The target was a DUF6306 domain-containing protein from Burkholderiales. Its binding site lay on helices, where nonpolar side chains sat among several positively charged arginines.

Target sequence: MSPQEVPAALNELLEAERAGAWVARQSASEAGDAAMKALLQDIQHDEVRWCGMLMRAVSTLGGEPSSAVGDFRRKALAIEDLHERLVFLNKGQAWVVRRLERLIPEVGHAEVRAELEAMLAAHRHNIARAEAL

The starting design was a minibinder of 77 residues: MIRERILKAALLLKEEYIRNGGKLPSFDEAAAFVKKNGNLSEEDVEQVEEFEEIIFEILYRIDAGMPDSSIERYILR

The predicted pose of the binder on its target:
């Protein structure tokens, strides 16, 4: 991956996180089970923070932060069953993990790389929580 | 006019965020803050298409450290 491709990869992640934040919020409002609701609220909060971090990172590396929302939002919200939707959201989080694993070694900027590592760890943690439900 | 009230509330929220050491509020806390400090009735909120998207984008920009002009341009678009 060339240095010019890093901002584009960050924007792809930003668009996915925008979608995930919305899906998590909507799903939390629908959840009756307290443990599921708490997890979805934590995911929603985390993904808002990752959106802010990704916007900073794109700007730091000389790119323009995307305002687009990933197609994941439409696909996830089309799933009416909340349990099935949570499974789908967790697959989305796994997709983000795979993208971060490929991207992090390509990021030369130390501060941005450190923030992406924190994002990766947080996603892994939330995936494990979702699987334990 | 409604969006100008939202902008005023968003900038107050940013001031609170800075004053409390960069602690980002939850979506629901931010929405409530904006409704209160923007003096938004339920009718006002219903008239603003994309109110929830506006709250998300306010939060993203505040946490990203965007300048006030970025928040203003988004809200008043």
């Amino acid at each position: 991956m060339s240095p010019q491709e890093v901002p584009a990869a960050l924007n792809e992640l930003l668009e996915a996180e925008r979608a995930g934040a919305w899906v998590a919020r909507q799903s939390a409002s629908e959840a009756g089970d307290a443990a599921m609701k708490a997890l979805l609220q934590d995911i929603q909060h985390d993904e808002v923070r990752w959106c802010g971090m990704l916007m900073r990172a794109v700007s730091t590396l000389g790119g323009e932060p995307s305002s687009a929302v990933g197609d994941f939002r439409r696909k996830a919200l089309a799933i009416e069953d909340l349990h099935e939707r949570l499974v789908f959201l967790n697959k989305g989080q796994a997709w983000v993990v795979r993208r971060l694993e490929r991207l992090i070694p390509e990021v030369g900027h130390a501060e941005v790389r450190a923030e992406l590592e924190a994002m990766l760890a947080a996603h892994r943690h939330n995936i494990a929580r979702a699987e334990a439900l | 006019m409604i969006r100008e009230r939202i902008l005023k509330a968003a900038l107050l929220l940013k001031e609170e965020y800075i004053r409390n050491g960069g602690k980002l509020p939850s979506f629901d806390e931010a929405a409530a803050f904006v409704k209160k400090n923007g003096n938004l009735s339920e009718e006002d909120v219903e008239q603003v298409e994309e109110f929830e998207e506006i709250i998300f984008e306010i939060l993203y920009r505040i946490d990203a450290g965007m300048p006030d002009s970025s928040i203003e341009r988004y809200i008043l678009r």

All structures and binding outcomes described here were computed predictions, and none was measured experimentally.

The binder initially engaged the site mainly through helix 4, with help from a loop and helix 2. Each candidate carried one mutation and was compared with the template, the best design up to that point.

The first candidate, S26T, altered a binder loop serine that only grazed the target's His45. Predicted binding was essentially unchanged, and the template was kept. Threonine made the same marginal contact, so its extra methyl group apparently added little. Elsewhere, the salt bridge from binder Asp63 to target Arg56 disappeared without evident cost.

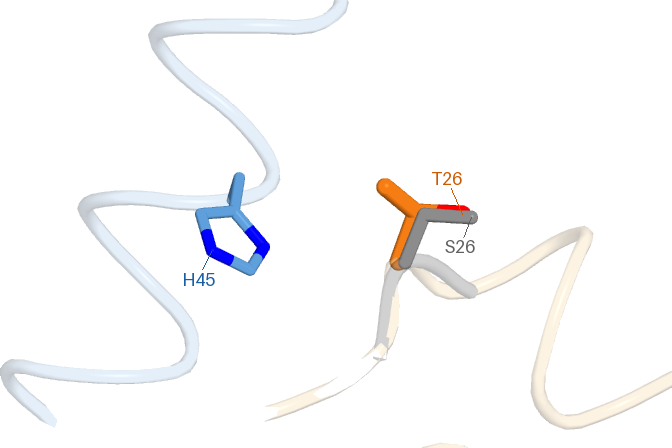
S26T beside target His45, with the old side chain in gray, the new one in orange and target residues in blue. Here and below, any dashes link polar atoms that lie close in one sampled model; the description keeps to bonds found in a majority of the models.

D63P replaced that aspartate in helix 4, which held the target's Arg56 through both the salt bridge and a backbone hydrogen bond. The candidate was a poorer predicted binder. Proline kept the hydrogen bond but could not form the salt bridge. Since the bridge had just seemed dispensable, strain from proline's rigid ring may have mattered more.

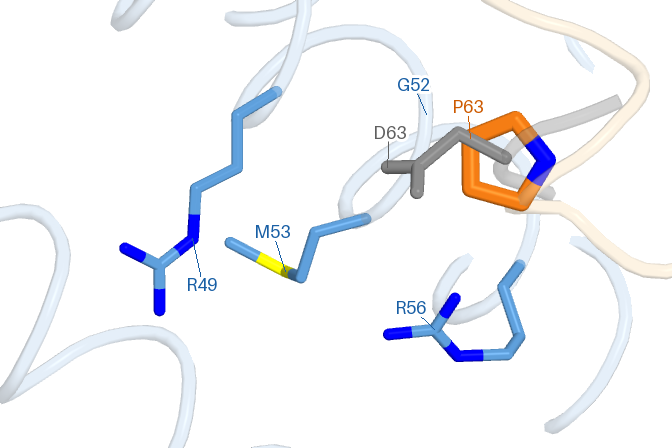
D63P with target residues Arg49, Gly52, Met53 and Arg56.

E57P placed a proline earlier in helix 4, where Glu57 formed a salt bridge with the target's Arg18. This candidate came out ahead in the prediction and became the template. Pro57 had no stable contact with the target, but the interface shifted. Binder Gly22 gained a backbone hydrogen bond to target Arg49, while binder Leu24 and Phe27 settled against target Val48 and Trp22, respectively. Binder Glu52 and Leu59 lost their packing, and Asp63 its salt bridge to target Arg56. Proline can bend a helix, so the benefit may have come from reseating the binder.

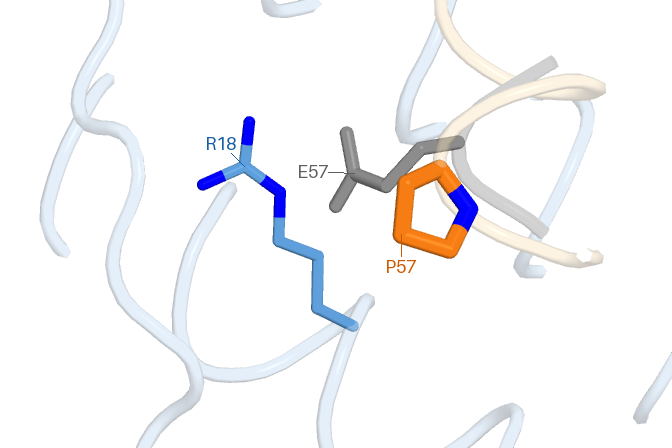
E57P beside target Arg18.

S26T was then made on the new template, in which Ser26 brushed the target's Gln44. This time it was predicted to weaken binding greatly. Threonine brushed the same residue, while binder Glu53 lost its packing against target Trp22. These small changes hardly explained so large an effect, but the comparison showed that tolerance of a mutation can depend on its background.

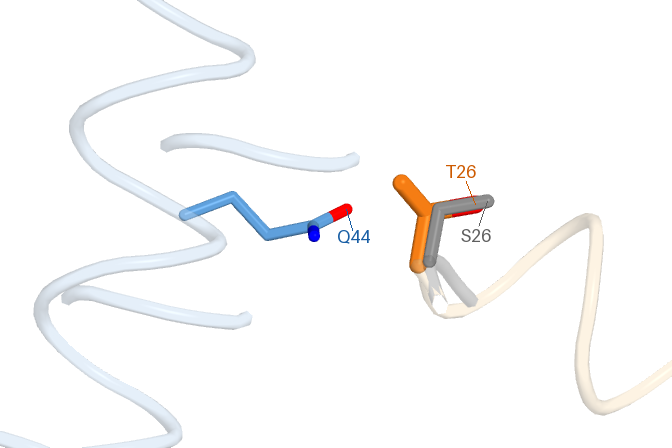
S26T beside target Gln44.

E52Q exchanged an acid for an amide in helix 4, where Glu52 paired with the target's Arg25. The candidate fell far behind in the prediction, and the binder could not be placed on the target with confidence. Glutamine is nearly the size of glutamate, which pointed to the missing negative charge as the cause.

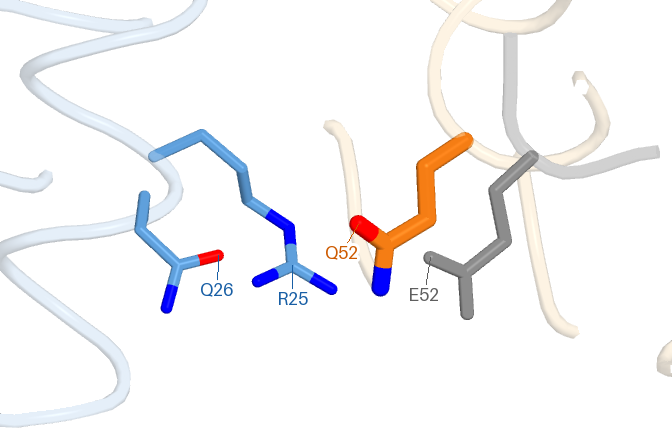
E52Q with target residues Arg25 and Gln26.

G22F added an aromatic ring at the loop glycine that made a backbone hydrogen bond to the target's Arg49. The result was a much poorer predicted binder. Phe22 found no lasting contact, the hydrogen bond was gone, and binder Phe27 came away from target Trp22. Glycine allows backbone angles that other residues disfavor, and the loop may have needed that freedom.

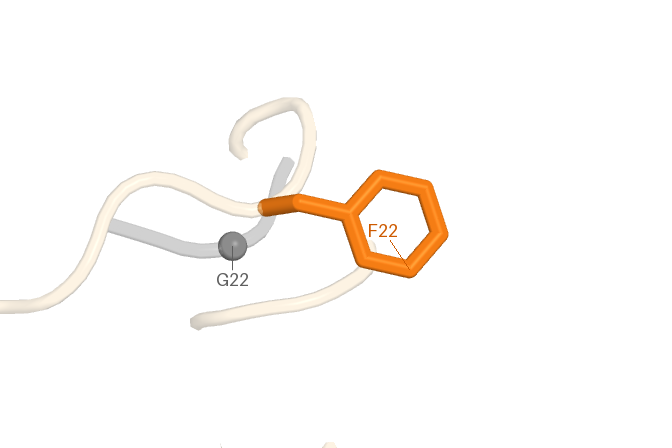
G22F in the binder loop, with no target residue near enough to be drawn.

Y60K changed a helix 4 tyrosine that lay against the target's Arg18, Cys51 and Met55. Predicted binding weakened sharply, and no reliable arrangement of the complex emerged. Lysine removed a broad aromatic surface and would have brought a positive charge near target Arg18, either of which could account for the loss.

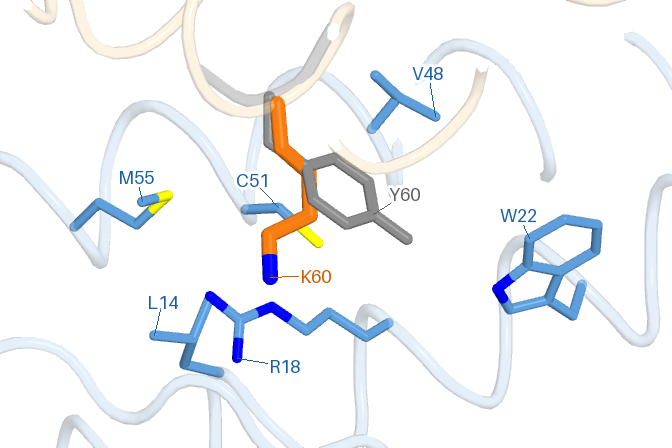
Y60K laid onto the template's pose, with target residues including Arg18, Val48, Cys51 and Met55.

D63A shortened binder Asp63, which in this template had a salt bridge to target Arg49 and a backbone hydrogen bond to target Arg56. The mutation was predicted to strengthen binding, making E57P/D63A the template. Ala63 kept only the hydrogen bond, and binder Gly22 and Leu24 lost their respective contacts with target Arg49 and Val48. The contacts therefore did not explain the gain. Alanine favors helices more than aspartate and far more than proline, so a steadier helix was a plausible reason.

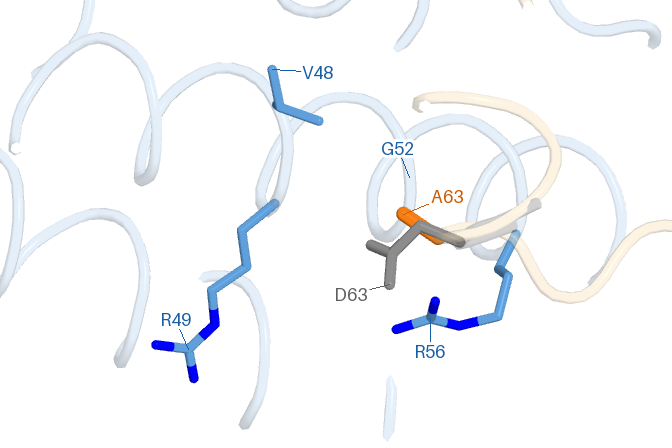
D63A with target residues Val48, Arg49, Gly52 and Arg56.

F56L altered the helix 4 phenylalanine that nestled among the target's Ala21, Trp22, Arg25, Gln44 and Val48. This candidate came out far behind in the prediction. Leucine no longer reached Arg25 or Val48. Binder Phe27 also lost its hold on target Trp22 and Gln44, and binder Asp28 its salt bridge to target Arg25. New contacts from binder Leu24 and Tyr60 did not compensate. Leucine, although nonpolar, was probably too small to fill the space occupied by the ring.

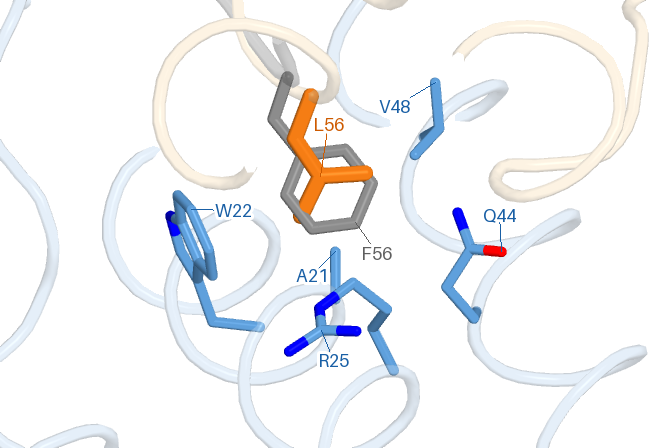
F56L among target residues Ala21, Trp22, Arg25, Gln44 and Val48.

E52V revisited binder Glu52, which by now only skimmed the target's Trp22 and Arg25. It gave a far poorer predicted binder, even though valine packed against Trp22. Both valine and glutamine removed the negative charge here, suggesting that attraction to the arginine-rich site mattered even without a close salt bridge.

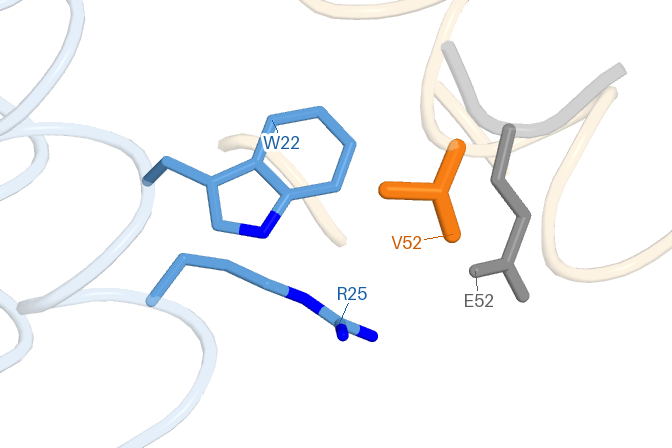
E52V with target residues Trp22 and Arg25.

Y60F removed the hydroxyl from binder Tyr60, then resting on the target's Arg18, Val48 and Cys51. The candidate was a better predicted binder, and the template became E57P/Y60F/D63A. Phe60 kept those contacts and also reached target Ala21. Binder Ser26 gained a backbone hydrogen bond to target His45 and binder Ala63 met target Val48, while binder Met66 left target Met55. Together with the lysine result, this suggested a patch suited to an aromatic ring without a polar tip.

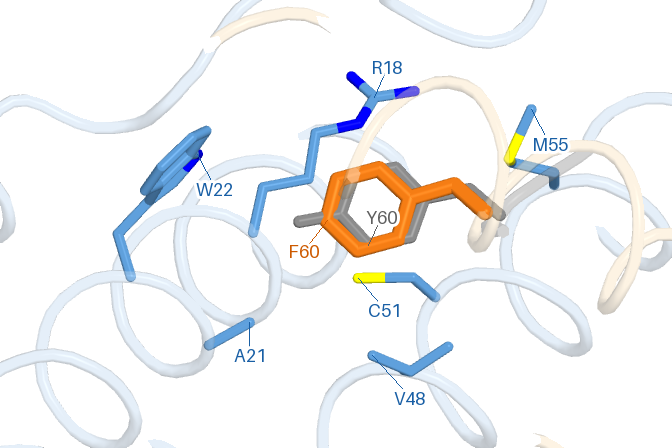
Y60F with target residues including Arg18, Ala21, Val48 and Cys51.

F56Q put a polar side chain in place of binder Phe56, still surrounded by the target's Ala21, Trp22, Arg25, Gln44 and Val48. It was predicted to weaken binding severely. Glutamine formed a hydrogen bond to Gln44 but lost contact with Arg25. Binder Leu24 gained contacts with target His45 and Arg49, whereas binder Ser26 and Phe27 gave up their backbone hydrogen bonds and Phe27 left target Trp22. As with leucine, the likely cost was the loss of a large, flat ring.

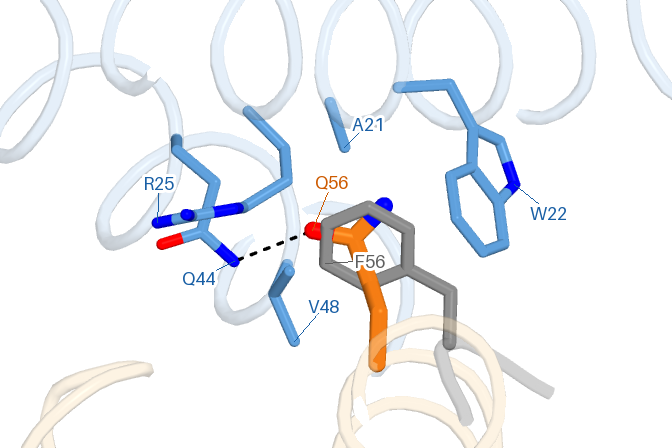
F56Q among target residues Ala21, Trp22, Arg25, Gln44 and Val48.

E53M replaced a helix 4 glutamate that leaned on the target's Trp22 and formed a salt bridge with its Arg73. In the prediction, the candidate came out behind. Methionine packed against both residues, but the bridge was lost, as were the contacts of binder Ser26 with target His45 and binder Ala63 with target Val48. Nonpolar packing apparently could not substitute for the charge pair.

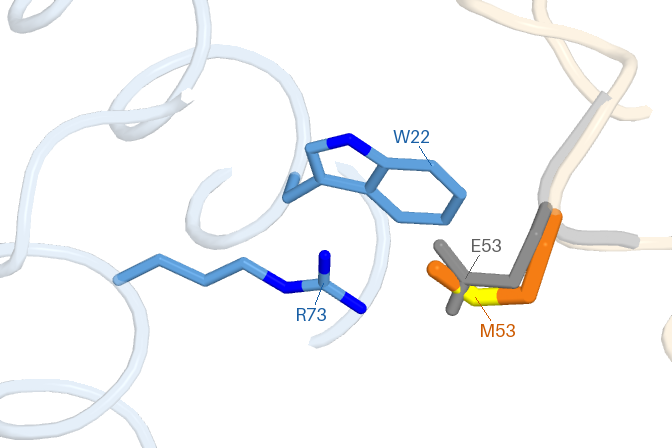
E53M with target residues Trp22 and Arg73.

D28K reversed the charge of a helix 2 aspartate that was paired with the target's Arg25. This was a much poorer predicted binder, whose position on the target was left uncertain. Lysine presumably turned an attraction into a repulsion.

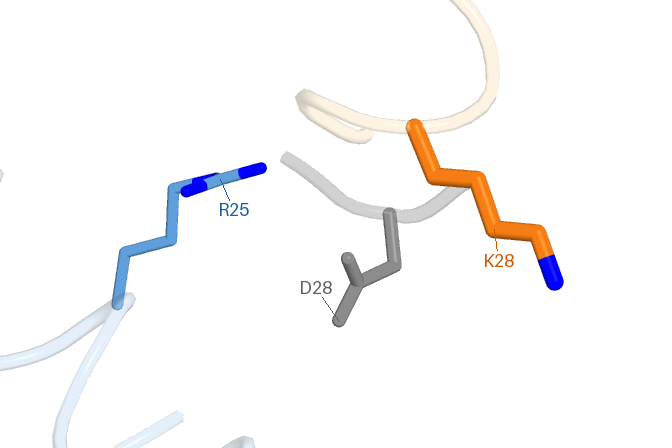
D28K beside target Arg25.

L59Y enlarged a helix 4 leucine that made only glancing contact with the target's Val48. The prediction put the candidate far behind and gave no dependable binding pose. Tyrosine may have crowded the interface or disturbed the binder's own packing, although no contacts were available to settle the matter.

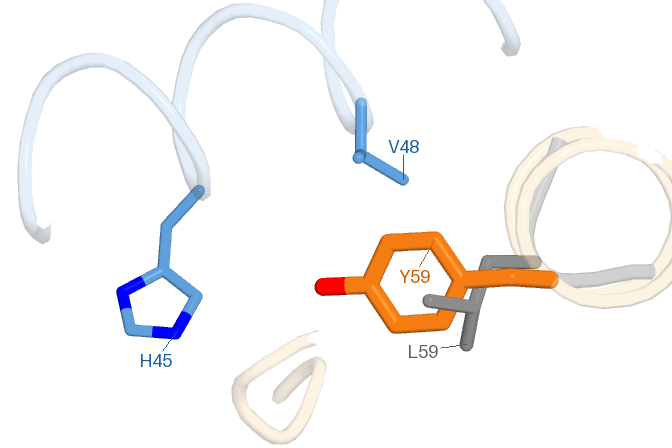
L59Y laid onto the template's pose, with target residues His45 and Val48.

A63E returned an acid to binder position 63, where alanine touched target Val48 and made a backbone hydrogen bond to target Arg56. The candidate came out about level in the prediction, so alanine stayed. Glutamate kept both contacts and added packing against target Arg49 and Gly52, while binder Ser26 lost its bond to target His45. Glutamate also suits helices, which supported the idea that helical preference mattered more here than charge.

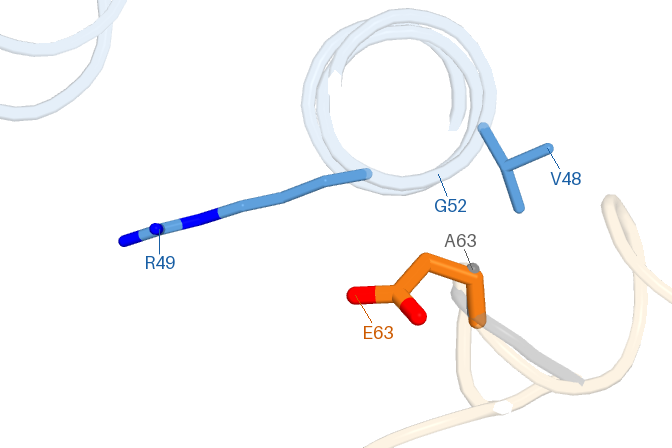
A63E with target residues Val48, Arg49 and Gly52.

F27H changed the helix 2 phenylalanine that lay against the target's Trp22 and Arg25 and made a backbone hydrogen bond to its Gln44. Predicted binding remained much the same, and the template was retained. Histidine preserved all these contacts, suggesting that a smaller, more polar ring could serve here.

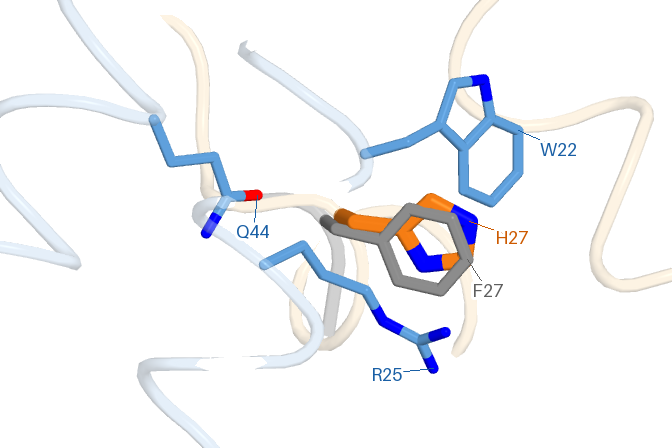
F27H with target residues Trp22, Arg25 and Gln44.

The best design overall was E57P/Y60F/D63A, a far better predicted binder than the starting design, with a confidently modelled interface.

Final sequence: MIRERILKAALLLKEEYIRNGGKLPSFDEAAAFVKKNGNLSEEDVEQVEEFEEIIFPILFRIAAGMPDSSIERYILR

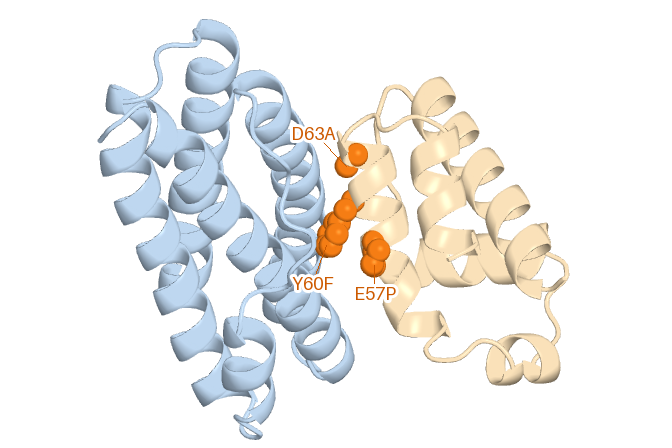
The final complex, with the target in pale blue, the binder in pale orange and the side chains changed by E57P/Y60F/D63A as orange spheres.

For this target, the predictions favored an aromatic core flanked by acids. Binder Phe56 and Phe60 covered the surface around target Ala21 and Val48, while position 27 accepted phenylalanine or histidine against target Trp22 and Arg25. Negative charge was preferred at binder positions 28 and 52, near target Arg25, and at 53, opposite target Arg73. Position 63 did best with helix-friendly alanine or glutamate, beside the small Ala64 that rested on target Gly52 and Met55. Proline was favored over glutamate at binder position 57, apparently through an indirect effect.

The predictions argued against removing the rings at binder positions 56 and 60, neutralizing the acids at 52 and 53, or placing lysine near the target's arginines. They also disfavored proline at 63 and added bulk at Gly22, Leu59 and, once Pro57 was present, Ser26, even though those last positions had little side-chain contact with the target.